# Tuning a minibinder against a HicB-like antitoxin domain protein

The target, a HicB-like antitoxin domain-containing protein from Alphaproteobacteria: MTAYVAYLRKDSDSDYGIDFPDFPGCVSAGHTVEEALAMAAEALTGHVAVMTADGDPVPPPSGMESLLSDPLREDAVMVLVPLDTDLLKAERVNITLPRSLLGRIDAVSGGNRSRFLVEAAEAKLAS

The starting design, a 63-residue minibinder: MSLKKTVRKAAERDLEYIIESYEKGEIDFETFEKQVRYLDRTVLKFGNPGGIADIIIEAFRRR

This is the structural model for those sequences.
């Protein structure tokens, strides 16, 4: 199991916010610390899934000691958020789609059906 | 209090970091663009308005 440091913050006028120093652009939130950590794990998994679909390398975890001197993250508490790599393993599935829809997917995706479907599914699940 | 505001605040902090990293030369424009787009996807997930990524990316492309 791999774990990444997340910055946990709460201002007087907000709930608990989460961001990941190793994954710029990966943020989350929760009404309580417990919810924020759960939502952070989900956000991390989804972010890595999109990176993998895009062909981007996943960085190794930064150590807490190296992050102690990060001035851009002051006022945060460092927490460890696990990434379950088994959940990120690609699984081959067989699905049936209407021919015309599949043609439209191929046209806009440049032939990468899997990337298109992962992004669409993540977007639908977020709504 | 909705999570919309909390997510927006976290995203604004992350955006400042991303912009600073690019301006310092620590990341290239391609990486900057990807990171800003990831952020836009996240804010939409929590019900915040999206589309800010294109505006930010275009502003930095002209430099």
């Amino acid at each position: 199991m791999t774990a990444y440091v997340a910055y946990l913050r709460k201002d007087s006028d907000s709930d608990y916010g989460i961001d990941f120093p190793d994954f710029p652009g990966c943020v989350s939130a929760g009404h309580t610390v417990e919810e924020a950590l759960a939502m952070a794990a989900e956000a991390l998994t989804g972010h890595v899934a999109v990176m993998t679909a895009d062909g981007d390398p996943v960085p190794p975890p930064s150590g807490m000691e190296s992050l102690l001197s990060d001035p851009l993250r002051e006022d945060a508490v460092m927490v460890l958020v696990p990434l379950d790599t088994d959940l990120l393993k690609a699984e081959r599935v067989n699905i049936t789609l209407p021919r015309s829809l599949l043609g439209r997917i191929d046209a806009v995706s440049g032939g990468n059906r899997s990337r298109f479907l992962v992004e669409a599914a993540e977007a639908k699940l977020a709504s | 209090m909705s999570l919309k505001k909390t997510v927006r605040k976290a995203a604004e902090r992350d955006l400042e970091y991303i912009i600073e990293s690019y301006e310092k030369g620590e990341i290239d424009f391609e990486t900057f663009e990807k990171q800003v787009r990831y952020l836009d996807r996240t804010v939409l997930k929590f019900g915040n308005p999206g589309g800010i990524a294109d505006i930010i990316i275009e502003a930095f492309r002209r430099r």

The site centers on the target's V27–G30 strand and the preceding loop, which holds P24 and G25. Binder helix 1 runs along this stretch from an acidic target loop containing D11, D13 and D15. Binder helix 2 shares the center and reaches the target's M39, H47, V50, M51 and D56.

Every structure and binding effect described here is a computational prediction, not a measurement. Each trial makes one or more swaps in the reference, the best design up to that point.

## K9R

Binder K9 forms salt bridges with target D11 and D13. What does arginine do in its place? The swap is predicted to be neutral, and the reference stays. R9 makes the same bridges, so either positive side chain seems to serve.

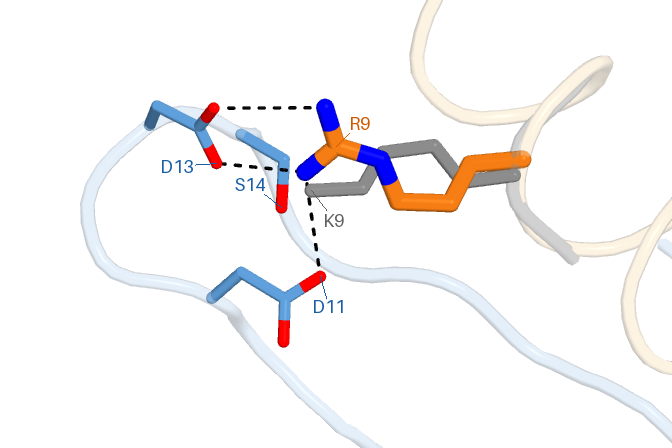
K9R beside target D11, D13 and S14, with the old side chain gray, the new one orange and target residues blue. Here and below, any dashes link polar atoms that lie close in one sampled model; the description keeps to bonds found in a majority of the models.

## L39I

In helix 2, L39 rests against target G25 and V27. Does its isomer behave differently? Predicted affinity is about the same, and leucine stays. I39 keeps G25 but loses V27, and binder Y38 loses its hydrogen bond to target D56, apparently at little cost.

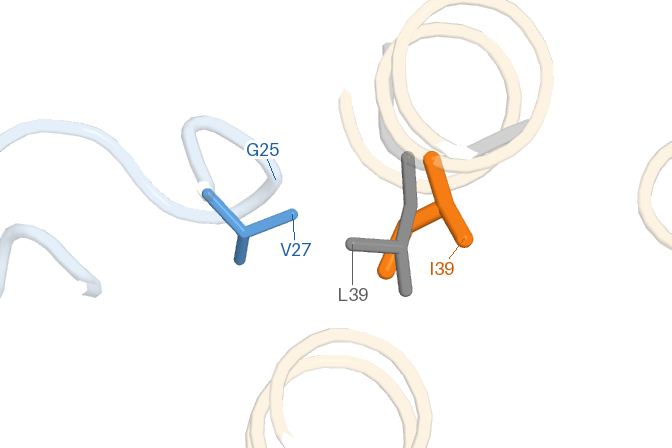
L39I with target G25 and V27.

## K4E

Binder K4 has no lasting contact with the target. Does reversing its charge matter? The change is computed to be neutral and is not kept. E4 also finds no partner, though binder T6 gains contact with target S14.

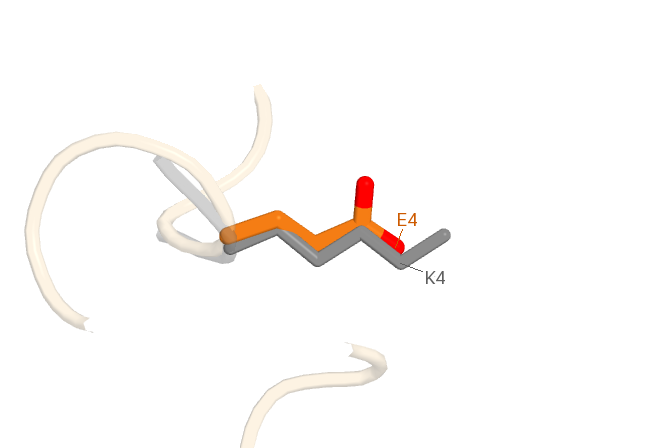
K4E, with no target residue near enough to draw.

## D14L

Binder D14 touches target P24 and V27 and hydrogen-bonds to the G25 backbone, but lies near the like-charged D19. How does an uncharged leucine fare? The design is predicted to bind worse and is dropped. It cannot be placed reliably on the target, so its contacts are unknown. Polar bonding here may matter more than relief from repulsion.

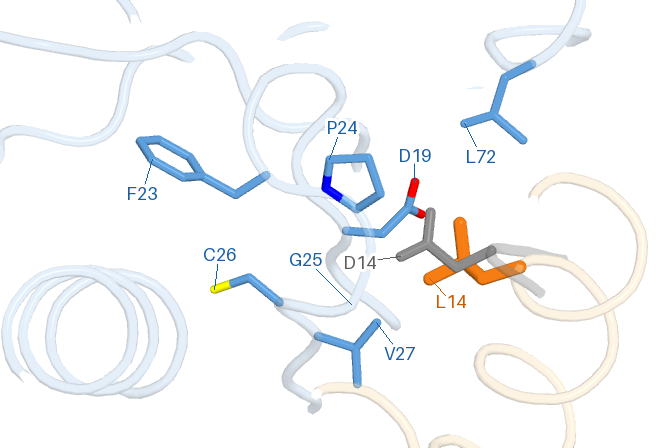
D14L amid target residues including D19, P24, G25 and V27.

## Y17F/I18V/R41K

Binder Y17 touches target L72, I18 touches target P24, and R41 meets target V50 and pairs with E119. What comes of three conservative swaps together? Predicted affinity is lower, so the reference stands. No trustworthy model of the complex emerges, and no single swap can be blamed.

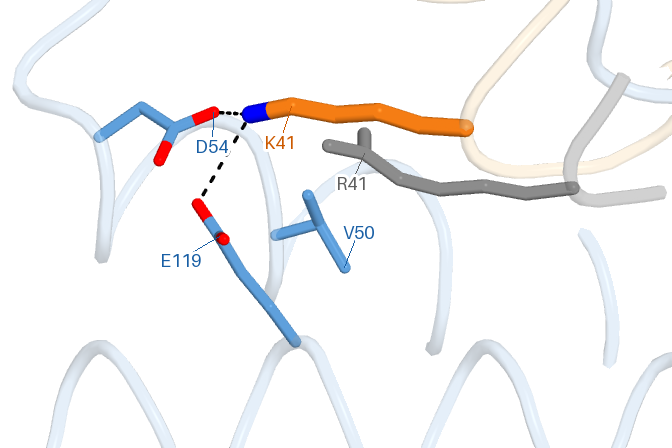
R41K with target V50, D54 and E119.

## M1I

The binder's first residue only grazes target D15 and H31. What if it becomes isoleucine? Expected binding hardly moves, and methionine stays. I1 settles against target S14 and D15, but contact at a probably mobile chain end may be worth little.

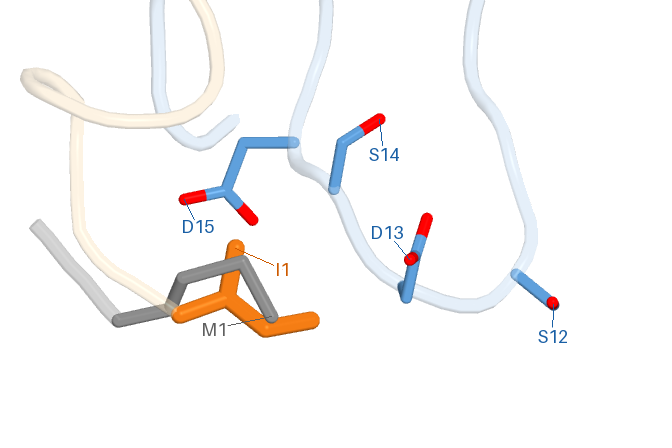
M1I near target S12, D13, S14 and D15.

## D14E/Y38R/T42S

Binder D14 and T42 both hydrogen-bond to the target's G25 backbone and touch V27. Binder Y38 lies against target G25, H47, V50 and M51 and hydrogen-bonds to D56. What happens when all three change? The result is expected to be a stronger binder and becomes the reference.

E14 keeps its hydrogen bond and adds packing against G25. R38 retains H47 and M51 and forms salt bridges with target D54 and D56. S42 adds a hydrogen bond to the V27 backbone, while binder I18 loses contact with target P24. Better charge pairing and backbone bonding plausibly help, but the credit belongs to the set.

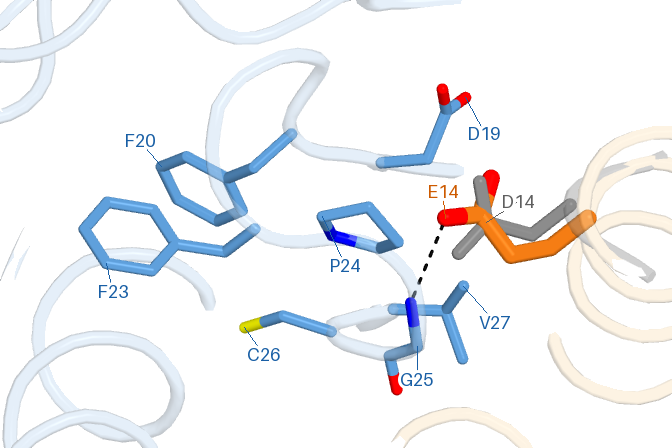
D14E amid target residues including D19, P24, G25 and V27.

## M1L

Binder M1 now just brushes target H31. Does leucine make a difference? It is predicted to be neutral and is left out. L1 holds no steady contact, again suggesting that this end contributes little.

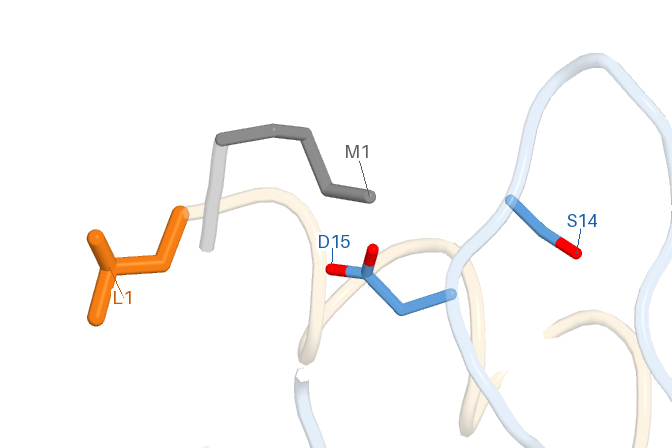
M1L near target S14 and D15.

## R13H

Binder R13 lies against target R9, bringing positive charges together. What does a shorter, mostly uncharged histidine do? The swap is computed to be unfavorable, so arginine stays. H13 only skims target R9 and L72, suggesting that arginine's reach and packing outweigh the repulsion.

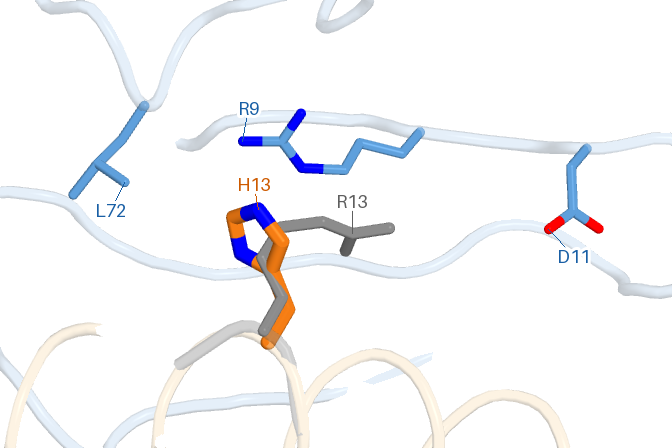
R13H with target R9, D11 and L72.

## K9I

Binder K9 still pairs with target D11 and D13. What if it turns hydrophobic? Predicted affinity is essentially unchanged, and lysine remains. I9 loses the salt bridges and makes only glancing contact with target D11 and S14. Those bridges may be worth little because water competes for the charges.

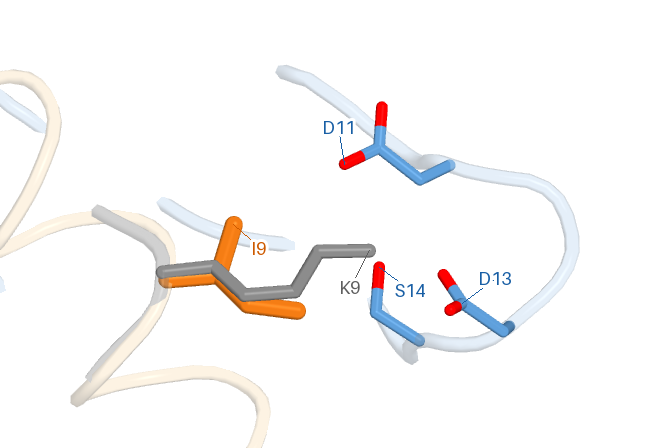
K9I with target D11, D13 and S14.

## V7I

In helix 1, V7 touches target A29. Does one more carbon register? The design is predicted to bind better and becomes the reference. I7 spans target V27, S28 and A29, probably burying more of the central strand.

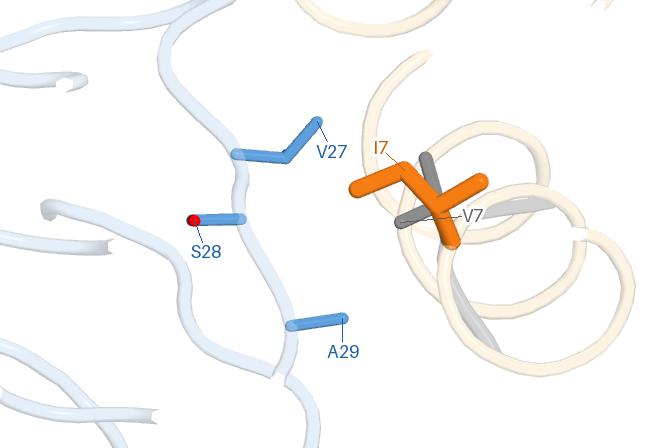
V7I with target V27, S28 and A29.

## E12V

Binder E12, in helix 1, has no regular target partner. How does valine fare there? The effect is computed to be neutral, and the reference is unchanged. V12 also stays clear of the target, which likely explains why.

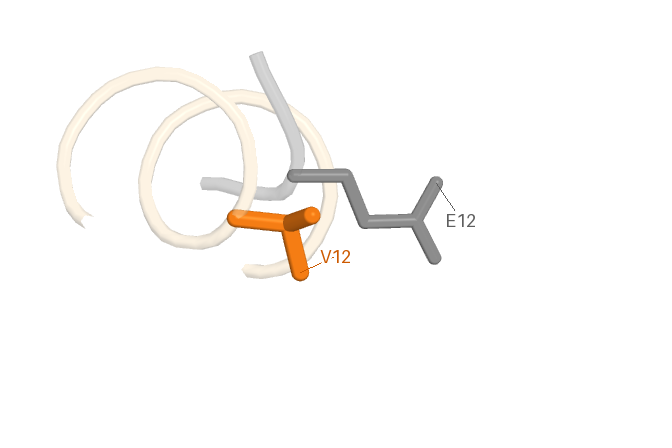
E12V, with no target residue close enough to show.

## G50K

G50 sits in a binder loop without lasting target contact. What does adding a long, charged side chain do? The design is expected to bind about as well, and glycine stays. K50 likewise engages nothing on the target.

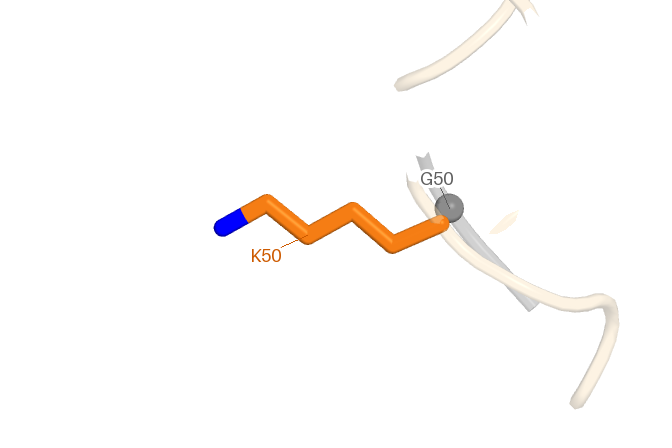
G50K, with no target residue within drawing range.

## D40E

In helix 2, D40 makes no sustained contact with the target. Does lengthening the acid matter? Predicted affinity is higher, and E40 joins the reference. It has no target partner either, and binder K34 loses its packing against target D56, so the contacts do not explain the gain. Glutamate's greater tendency to form helices is one possible cause.

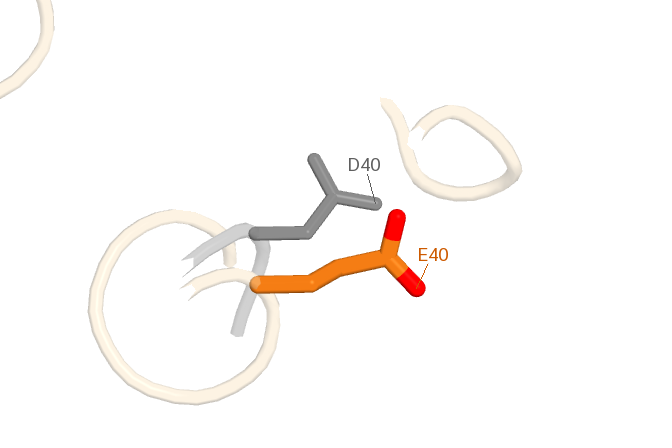
D40E, with no target residue near enough to appear.

## A10V/E14D/R62S

Binder A10 touches target V27, E14 rests on target G25 and V27 while bonding to the G25 backbone, and binder R62 is off the interface. How does this combination fare? It is predicted to be deleterious and is discarded.

V10 adds contact with target G17, while D14 keeps the hydrogen bond but loses packing against G25. Binder R13 gains a salt bridge to target E74, and binder I18 and K34 regain packing. However, binder T6 leaves target Y16, and binder S42 and K45 lose hydrogen bonds to the backbones of target V27 and A126, respectively. The binder may sit differently, though no swap is isolated as the cause.

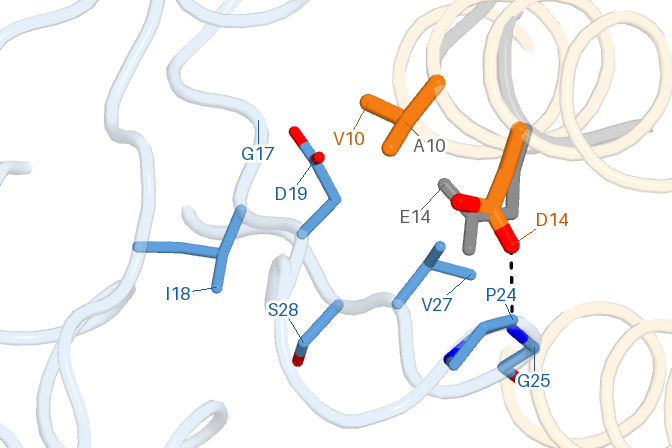
A10V/E14D amid target residues including G17, D19, G25 and V27.

## L44V

In helix 2, L44 lightly brushes target A126 and S127. What follows from shortening it to valine? The design is expected to be a weaker binder, so leucine stays. V44 has no steady contact, and binder K45 loses its backbone hydrogen bond with A126. Valine branches close to the backbone and may unsettle this end of the helix.

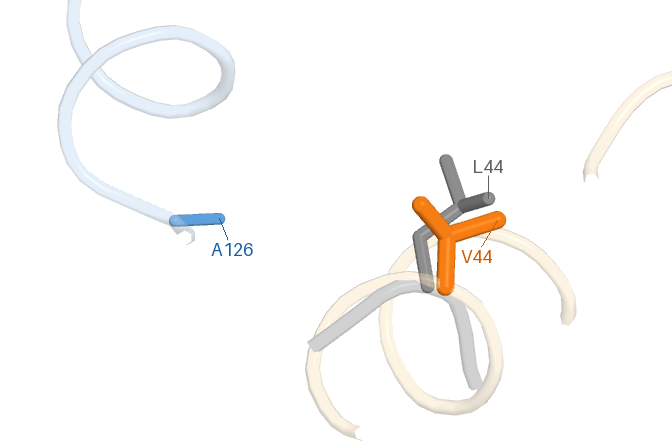
L44V with target A126.

## L39T

Binder L39 still covers target G25 and V27. How does a small, polar threonine do? Predicted affinity is lower, and the reference holds. T39 scarcely reaches G25. Binder E14 gains contact with target P24, but binder T6, Y17 and K45 lose contacts with target Y16, P24 and E42, respectively. Since isoleucine is tolerated in the starting design, hydrophobic bulk probably matters more than exact shape.

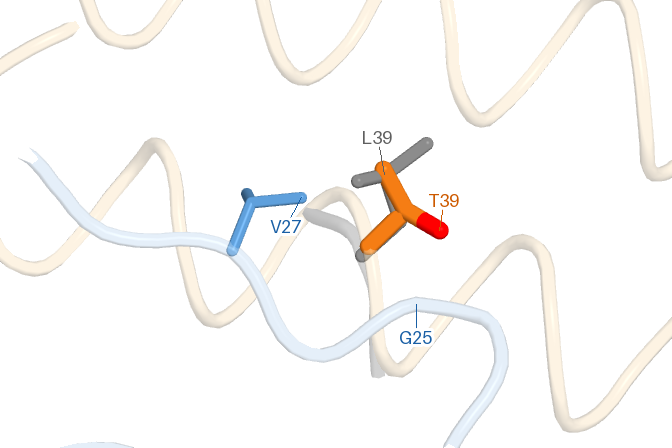
L39T with target G25 and V27.

## I18H

In helix 1, I18 has only faint contact with target G25. What does histidine bring? The design is predicted to bind far worse, and isoleucine stays. H18 meets target P24, but binder I7, E14 and Y17 lose packing against target A29, G25 and P24, respectively. The polar ring may disturb how the whole helix sits.

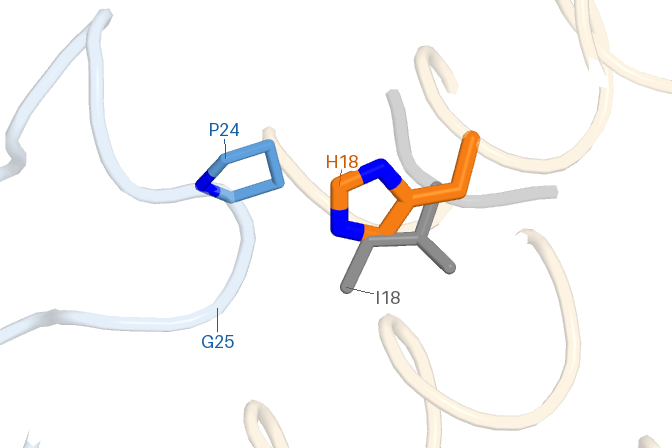
I18H with target P24 and G25.

## V7I/D14E/Y38R/D40E/T42S

The best design overall carries these five swaps. It is predicted to bind far better than the start, and its interface is modelled with confidence.

Its sequence: MSLKKTIRKAAERELEYIIESYEKGEIDFETFEKQVRRLERSVLKFGNPGGIADIIIEAFRRR

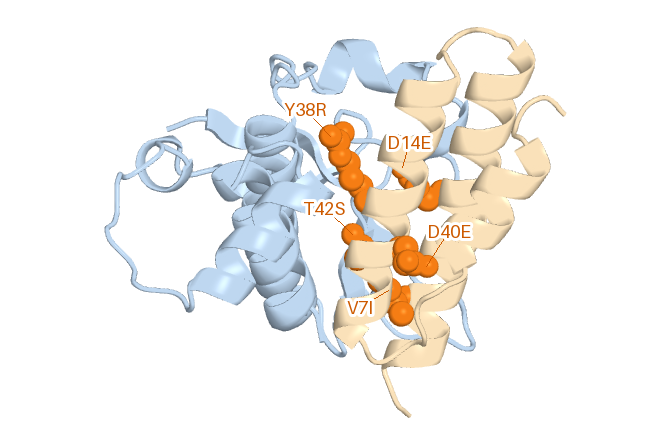
The final complex, with the target pale blue, the binder pale orange and side chains that differ from the start as orange spheres.

## What this target wants

The predictions favor hydrophobic cover over the target's G25–G30 stretch, supplied by binder L3, I7, A10, L39 and F46, with isoleucine preferred to valine at position 7. They also favor, as a set, binder E14 and S42 hydrogen-bonding to the target backbone and R38 pairing with target D54 and D56. Arginine suits binder position 13 despite the nearby like charge, and helix-friendly E40 and L44 are preferred despite little or no direct contact.

Binder positions 1, 4, 9, 12 and 50 tolerate the swaps tried. The predictions argue against leucine at 14, histidine at 13, threonine at 39, valine at 44 and, above all, histidine at 18.